# Designing a minibinder against a RelE/ParE family toxin

The target is a type II toxin-antitoxin system RelE/ParE family toxin from unclassified Candidatus Altiarchaeales.

Target sequence: MFTIIPGPGAKKFLKNLNKKIRERILNKIRGLSENPRPIGSIKVVGEKDTYRIRIGDYRVLYEIYYDREIILVAKIDRRDRIYG

Starting binder: QPERALSIMALRLEDGDNWLADVASTIARRLASGEIRSAEAGRSIFEIALEAYRREPYFERIDSRLAAQQ

A model of the two together, with the target as the first chain:
Amino acid sequence: MFTIIPGPGAKKFLKNLNKKIRERILNKIRGLSENPRPIGSIKVVGEKDTYRIRIGDYRVLYEIYYDREIILVAKIDRRDRIYG
Amino acid sequence: QPERALSIMALRLEDGDNWLADVASTIARRLASGEIRSAEAGRSIFEIALEAYRREPYFERIDSRLAAQQ
Repeated sequence: MFTIIPGPGAKKFLKNLNKKIRERILNKIRGLSENPRPIGSIKVVGEKDTYRIRIGDYRVLYEIYYDREIILVAKIDRRDRIYG
Repeated sequence: QPERALSIMALRLEDGDNWLADVASTIARRLASGEIRSAEAGRSIFEIALEAYRREPYFERIDSRLAAQQ
């Protein structure tokens, strides 16, 4: 079972979200502790053990440290950038 | 049993945006409660957190669309 560390940028992003949306994202992230590569997780090419998963309109970038059973949530952002 | 607290570190939304201090205090609490079983495990978590702190500018620039485009 993996310990999940939200990185400083990820924590700041979560802090500024609506509570309901934040809880939804946290629940999905919490599931990575038991299954670090769920259906829909995509490997980021060119980065070691780095993956991306989608949660609604949001994307979560995370790194897996298999030898230490740790997951770093490196970045969270909103994927709908096309409205500009 | 706080399995949610065990699986996600440093989710306390405290005032004062000192992320490293929040991680360190969370590790100390979990060592005291037994949720983190050894000083070595706590140290490993802190080492990864410290590297994440140093790498924050890199993560801000990474374009996951470029790296994972299909």

All structures and binding changes here come from computer predictions, not from the lab.

## 1. R4K/I8K

Q: The starting binder is our first working design. In its first helix, R4 rests against target R30, and I8 against target I4, P6 and R30. Would you expect R4K/I8K to help it engage the target?

A: No, it is predicted to hinder engagement. Neither lysine holds a contact, and binder S7 and M9 lose their backbone hydrogen bonds to target I4. Lysine may be a poor fit beside nonpolar residues and a positive arginine, though either swap could be responsible.

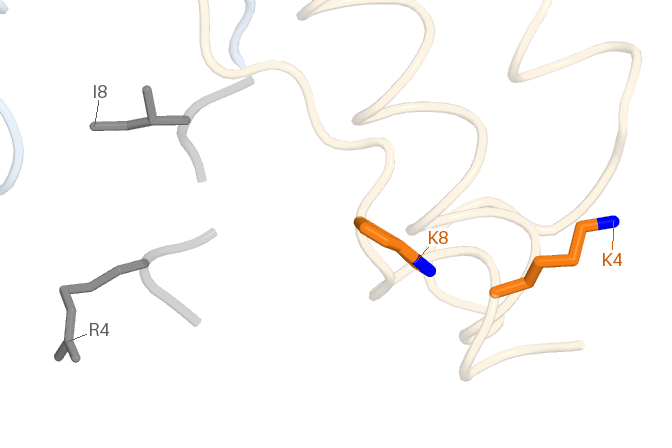
R4K/I8K, with the old binder laid onto the new pose and no target residue near enough to draw; close-ups show old side chains in gray, new ones in orange and target residues in blue. Only one of the repeated predictions is pictured each time, with dashes for its possible hydrogen bonds; some don't hold up in repeat predictions, and the text doesn't count them.

## 2. P2R

Q: Binder P2 has no lasting contact with the target. Would trading the working design for the P2R variant improve our hit?

A: No, the prediction is a lateral change. Arginine finds no partner either, which probably explains the indifference.

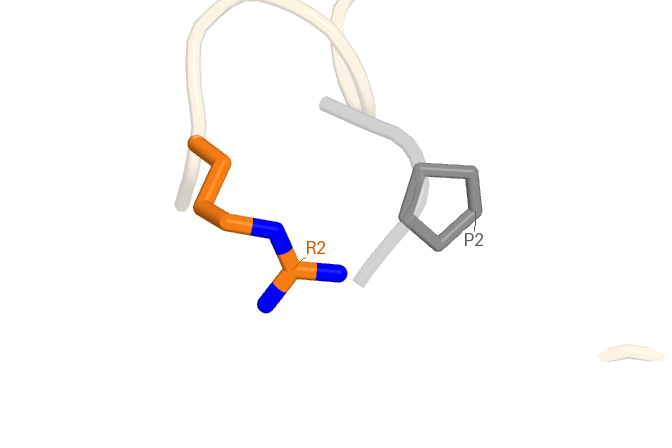
P2R, with the old binder overlaid on the new pose and no target residue in range.

## 3. W19I/I45L

Q: In the binder's second helix, W19 lies against target I5, G7, P8 and K11 and hydrogen-bonds to the backbone of target P6. In the third, I45 touches target I5 and I70. Would W19I/I45L outcompete the working design?

A: No, it is predicted to lose by a wide margin. The binder cannot be placed with confidence, so there are no new contacts to read. Isoleucine lacks tryptophan's flat ring and hydrogen-bond donor, a plausible cause, but I45L may contribute.

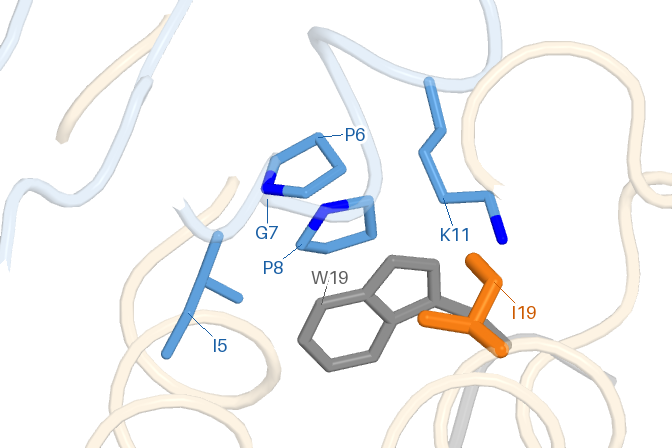
W19I with target I5, P6, G7, P8 and K11.

## 4. W19Y

Q: Again the swap replaces binder W19, with its hydrogen bond to target P6 and its packing nearby. Is binding better after W19Y, or not?

A: Better, the prediction says, and this becomes the working design. Tyrosine keeps the hydrogen bond and lies against target P6, G7, P8 and K11. Like tryptophan, it offers a ring and a donor, which this site seems to want. Its advantage is less clear, since neighbouring contacts are both gained and lost.

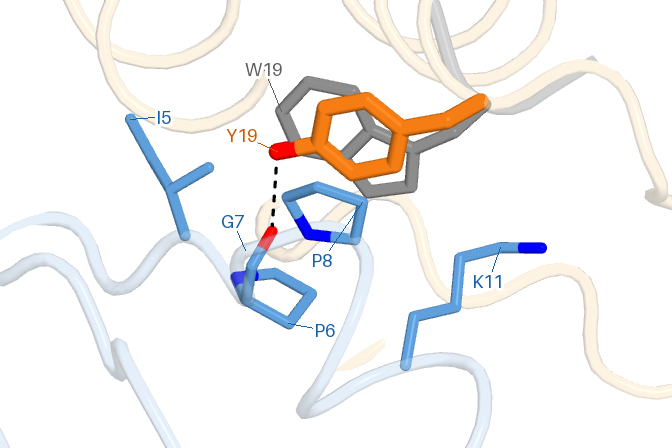
W19Y with target I5, P6, G7, P8 and K11.

## 5. M9I/E60F

Q: Binder M9 now nestles against target I4, P6 and I29, while binder E60 forms a salt bridge with target K75. Does M9I/E60F affect how it binds?

A: Predicted binding hardly changes, although the pose shifts. I9 touches target T3, F60 only grazes target K75, and binder I8 gains contact with target R30. Either the old contacts are dispensable or the changes offset each other.

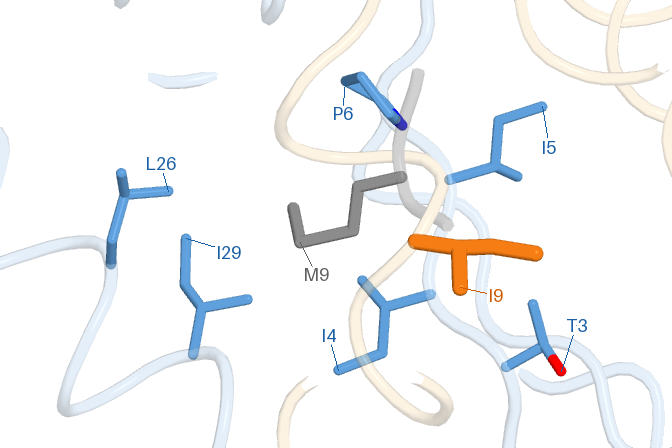
M9I with target T3, I4, I5, P6, L26 and I29.

## 6. A10E/A67R

Q: Binder A10, in the loop after the first helix, brushes target P6 and K11. Binder A67, late in the third helix, brushes target I42, V44 and R52. Does A10E/A67R leave binding unchanged?

A: No, predicted binding goes up, and both swaps join the working design. The pose shifts, with E10 forming a salt bridge to target R30 and R67 another to target D77, despite the positive target R59 nearby. Replacing lightly engaged alanines with complementary charges likely helps, though their shares cannot be separated.

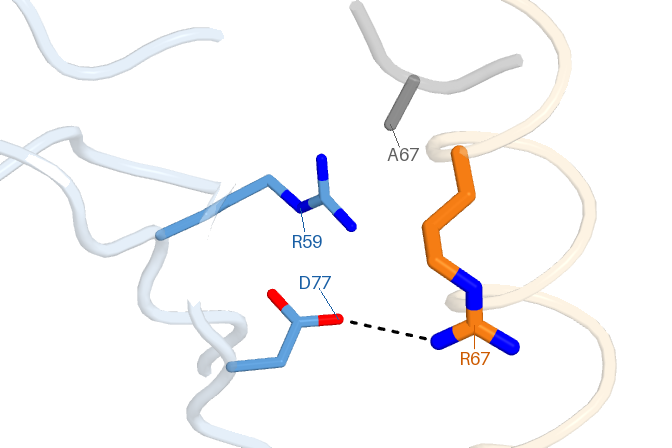
A67R with target R59 and D77, the old binder overlaid on the new pose.

## 7. Q70K

Q: The binder's last residue, Q70, skims target R59, R79 and D80. Would you expect Q70K to help engagement?

A: No, predicted engagement seems unaffected. The lysine sits near the like-charged target R79, but a chain end may be mobile enough to tolerate that.

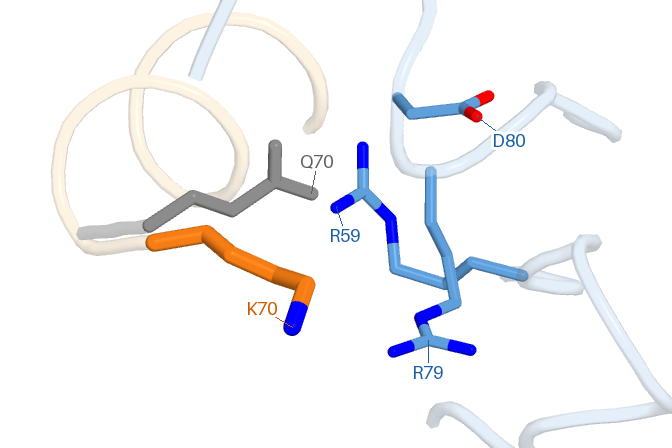
Q70K with target R59, R79 and D80.

## 8. I8T/S33R

Q: Binder I8 touches target I4, I5 and P6 and shares a backbone hydrogen bond with that I4. Binder S33, in the second helix, has no regular partner. Would moving to I8T/S33R improve our hit?

A: Yes, it is a predicted improvement and the new working design. T8 merely brushes target T3, and R33 stays out of contact. However, binder M9 now reaches target M1, and binder L11 meets target T3 and pairs its backbone with target I4. The gain may come from this rearrangement along the target's first strand, but neither swap can be credited alone.

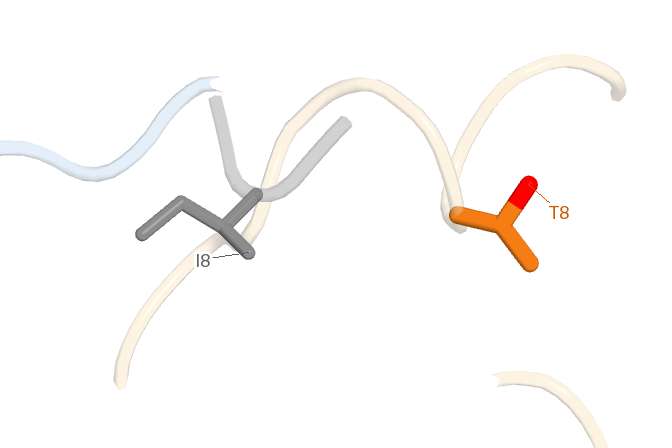
I8T, with the old binder overlaid on the new pose and no target residue in range.

## 9. E3R/L66A

Q: Binder E3 makes no persistent contact, whereas binder L66, in the third helix, leans on target V44 and R52. Would E3R/L66A outcompete the working design?

A: No, it is expected to lose badly. R3 finds no partner, A66 hardly reaches target R52 and R59, and binder R65 loses its hydrogen bond to the backbone of target V45. Alanine probably leaves uncovered a surface that leucine filled, though E3R may also cost something.

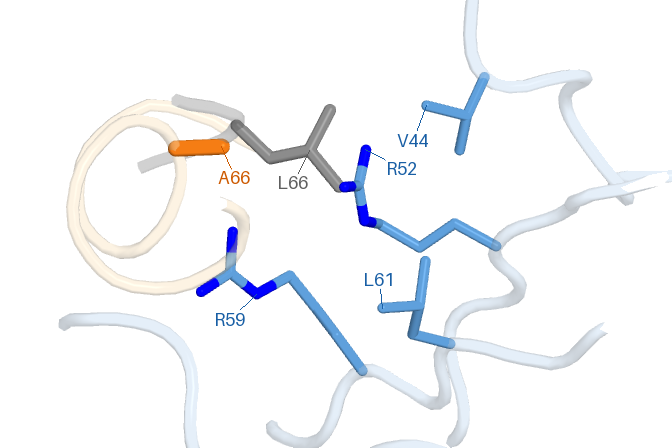
L66A with target V44, R52, R59 and L61.

## 10. L6A/E14K

Q: Binder L6 rests on target R30, and binder E14, in the loop, has a backbone hydrogen bond with target K11. Is binding better after L6A/E14K, or not?

A: Not better: it is predicted to be worse. A6 only grazes target T3, and binder L11 loses its pairing with target I4. K14 keeps the hydrogen bond but brings positive charge toward target lysines. Lost packing or unfavorable charge could explain the drop.

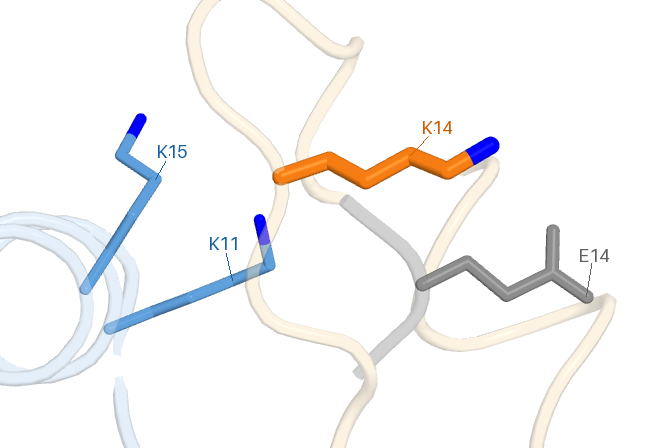
E14K with target K11 and K15, the old binder overlaid on the new pose.

## 11. E3R

Q: Now binder E3, which has no steady partner, is changed alone. Does E3R affect how the binder binds?

A: It seems to: predicted binding weakens. R3 also stays clear of the target, so its own contacts offer no explanation, although binder L11 slips off target T3 and binder L66 off target R52. The drop is smaller than in design 9, suggesting that L66A added harm there.

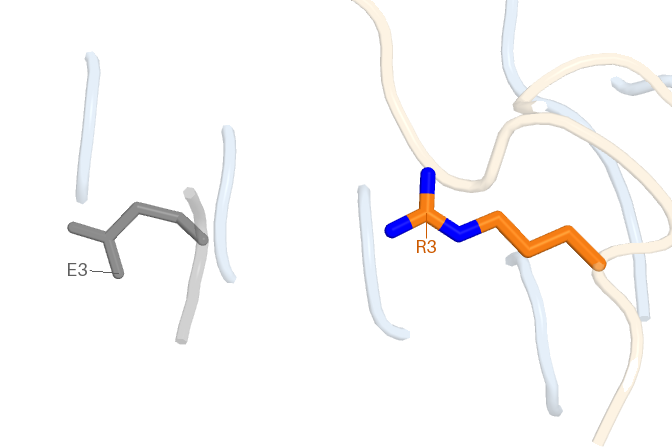
E3R, with the old binder overlaid on the new pose and no target residue in range.

## 12. E10P

Q: Binder E10 holds a salt bridge with target R30. Does E10P leave binding unchanged?

A: No, computed binding goes down. Proline packs against target I4, L26, I29 and R30, but the salt bridge is gone, as is binder M9's backbone bond to target I4. Nonpolar contact apparently cannot replace the charge pair, and proline may also constrain the loop.

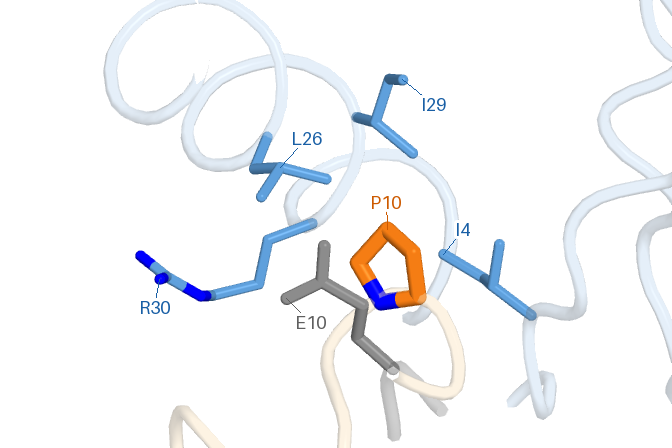
E10P with target I4, L26, I29 and R30.

## 13. I62R/Q70M

Q: Binder I62, in the third helix, sits against target E47 and L61, and binder Q70 skims target R59 and R79. Would you expect I62R/Q70M to help engagement?

A: No, it should hinder it, by prediction. R62 forms salt bridges with target E47 and E63, and M70 settles on target R52 and R59. Yet position 62 no longer covers target L61, and binder L11 comes off the first strand. The new contacts may not repay those losses, and either swap could be the cause.

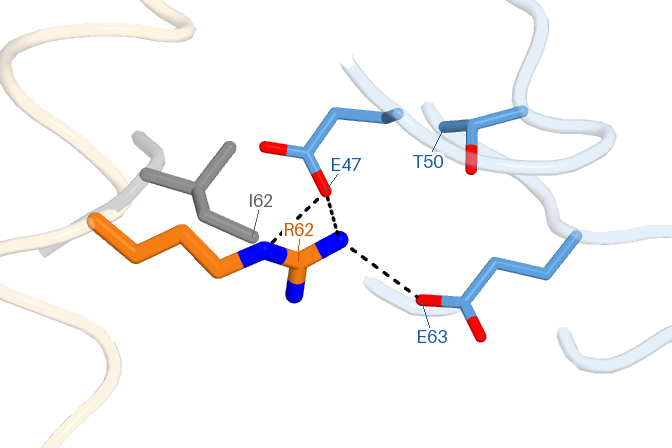
I62R with target E47, T50 and E63, the old binder overlaid on the new pose.

## 14. L6H/F59Y

Q: Binder L6 lies on target R30, and binder F59, in the third helix, on target E63, L72 and A74. Would switching to L6H/F59Y improve our hit?

A: No, the prediction is a large setback. H6 scarcely reaches target R30. Y59 packs against target L61, L72 and A74 and hydrogen-bonds to target E63, while binder R55 loses its links to target E63 and Y65. The added hydroxyl may displace that arginine, though the weaker packing at position 6 could matter too.

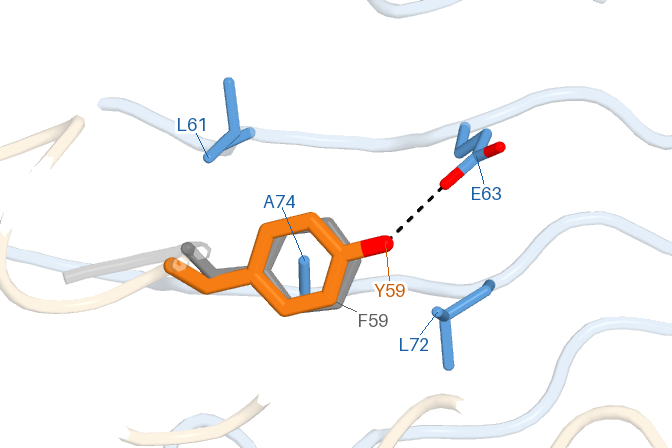
F59Y with target L61, E63, L72 and A74.

## 15. E10M

Q: We return to binder E10 and its salt bridge with target R30. Would E10M outcompete the working design?

A: No, the modelling suggests it would lose. M10 touches target I5 and pairs its backbone with target I4, while binder M9 loses its own pairing there. Two different nonpolar replacements now fall short, which points to the value of glutamate's charge.

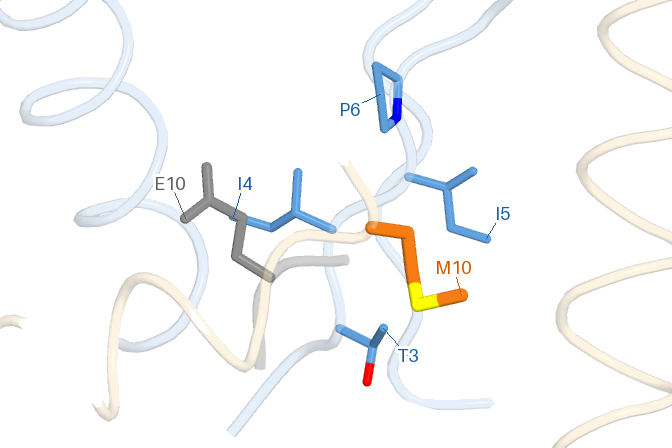
E10M with target T3, I4, I5 and P6, the old binder overlaid on the new pose.

## 16. L11M

Q: In the binder's loop, L11 rests on target T3 and pairs its backbone with target I4. Is binding better after L11M, or not?

A: It is predicted to be worse. Methionine moves to target P6 and K11, giving up the pairing, and binder R12 loses its salt bridge with target E23. Leucine's branched shape may hold the loop against the strand better.

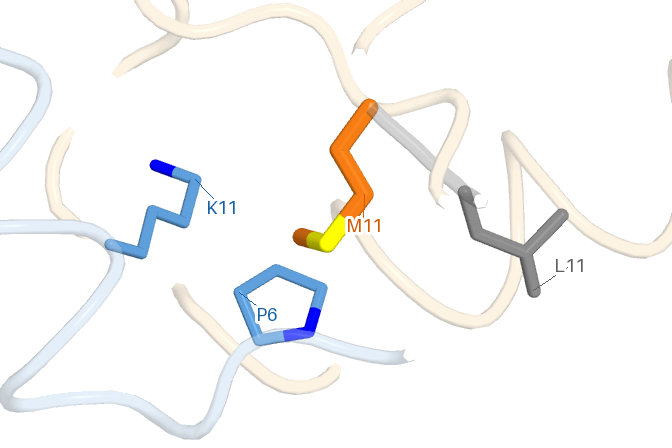
L11M with target P6 and K11, the old binder overlaid on the new pose.

## 17. L11E

Q: The same binder leucine, lying along target T3 and I4, now gives way to an acid. Does L11E affect binding?

A: It appears to: modelled binding weakens. E11 keeps no lasting contact, binder M9 loses its backbone bond to target I4, and binder E10 parts from target R30. Since methionine also falls short, the position probably needs leucine's shape as well as its nonpolar character.

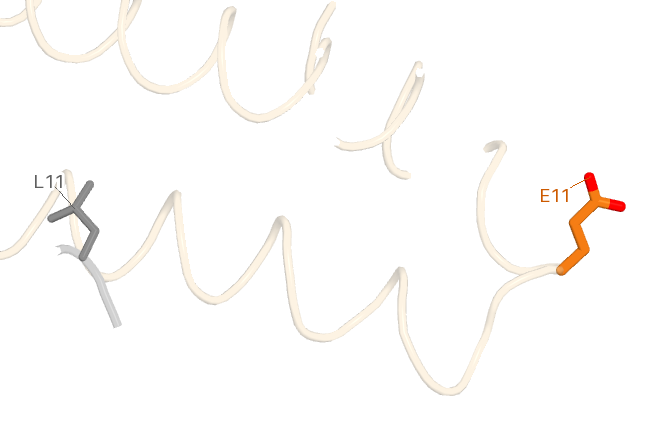
L11E, with the old binder overlaid on the new pose and no target residue in range.

## 18. G16D

Q: Binder G16, further along the loop, has a backbone hydrogen bond with target K11. Does G16D leave binding unchanged?

A: No, predicted binding goes down. Despite its opposite charge, aspartate makes only glancing contact with target K11, and binder L11 slides from target T3 and I4 to P6 and K11. Glycine may allow a loop shape that a side chain disturbs.

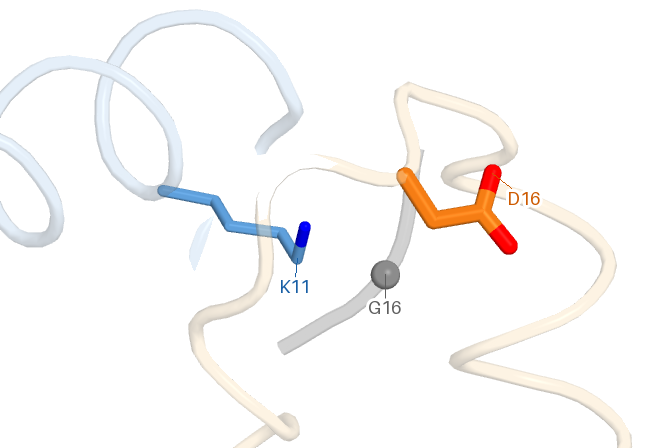
G16D with target K11.

## 19. T8A/E56A

Q: Binder T8 lightly touches target T3. Binder E56, in the third helix, lies against target P8 and hydrogen-bonds to the backbone of target G9. Would you expect T8A/E56A to help engagement?

A: No, it is predicted to hinder it severely. A8 has no stable contact, A56 only grazes target P8, and binder L11 again leaves the strand. Glutamate can accept a hydrogen bond from the start of a target helix and alanine's side chain cannot. That is a plausible cause, although T8A may contribute.

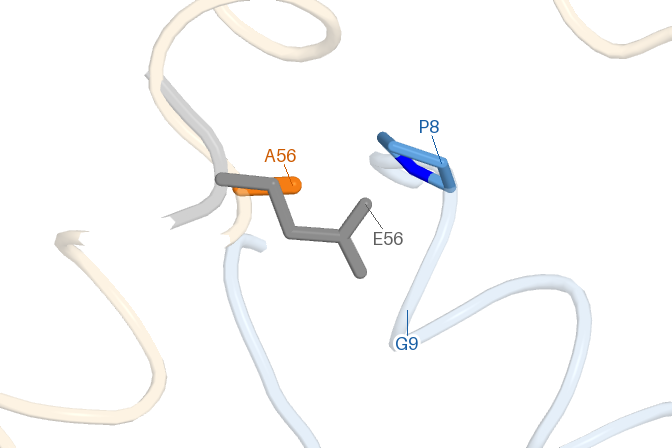
E56A with target P8 and G9.

## What this target wants from a binder

The best design is design 8, carrying I8T/A10E/W19Y/S33R/A67R. It is predicted to bind far better than the start, with a confidently modelled interface.

Final binder: QPERALSTMELRLEDGDNYLADVASTIARRLARGEIRSAEAGRSIFEIALEAYRREPYFERIDSRLRAQQ

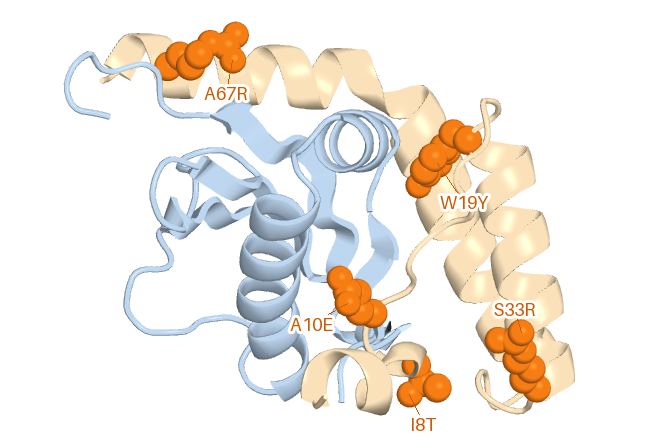
The final complex, with the target in pale blue, the binder in pale orange and side chains that differ from the start as orange spheres.

The predictions favor a binder that runs along the target's first strand, with binder M9 and L11 pairing their backbones with target I4. Swaps tested alone support leucine at binder position 11, glutamate at 10 facing target R30, and glycine at 16. At 19 they favor tyrosine, whose ring covers target P6 to P8 while it donates a hydrogen bond to the backbone. Binder D15, D17 and D22 pair with target K15 and K11, though these acids were never varied.

On the target's sheet, the favored design places the nonpolar binder residues I45, I48, A52, F59, I62 and L66 over target I70, Y65, L72, A74, L61 and V44. Polar links surround them: binder R55 to target E63 and Y65, binder E56 to target G9, and binder R67 to target D77. Evidence for E56, F59, I62, L66 and R67, and for L6 in the first helix, comes only from paired swaps.

The predictions argue against removing the ring at binder position 19, shrinking 6, 56 or 66 to alanine, adding a hydroxyl at 59, or putting arginine at 3 or 62, although only E3R was tested alone. Arginine at 2 and lysine at 70 look neutral. Above all, they favor preserving the existing fit, since extra salt bridges or packing often come with losses elsewhere.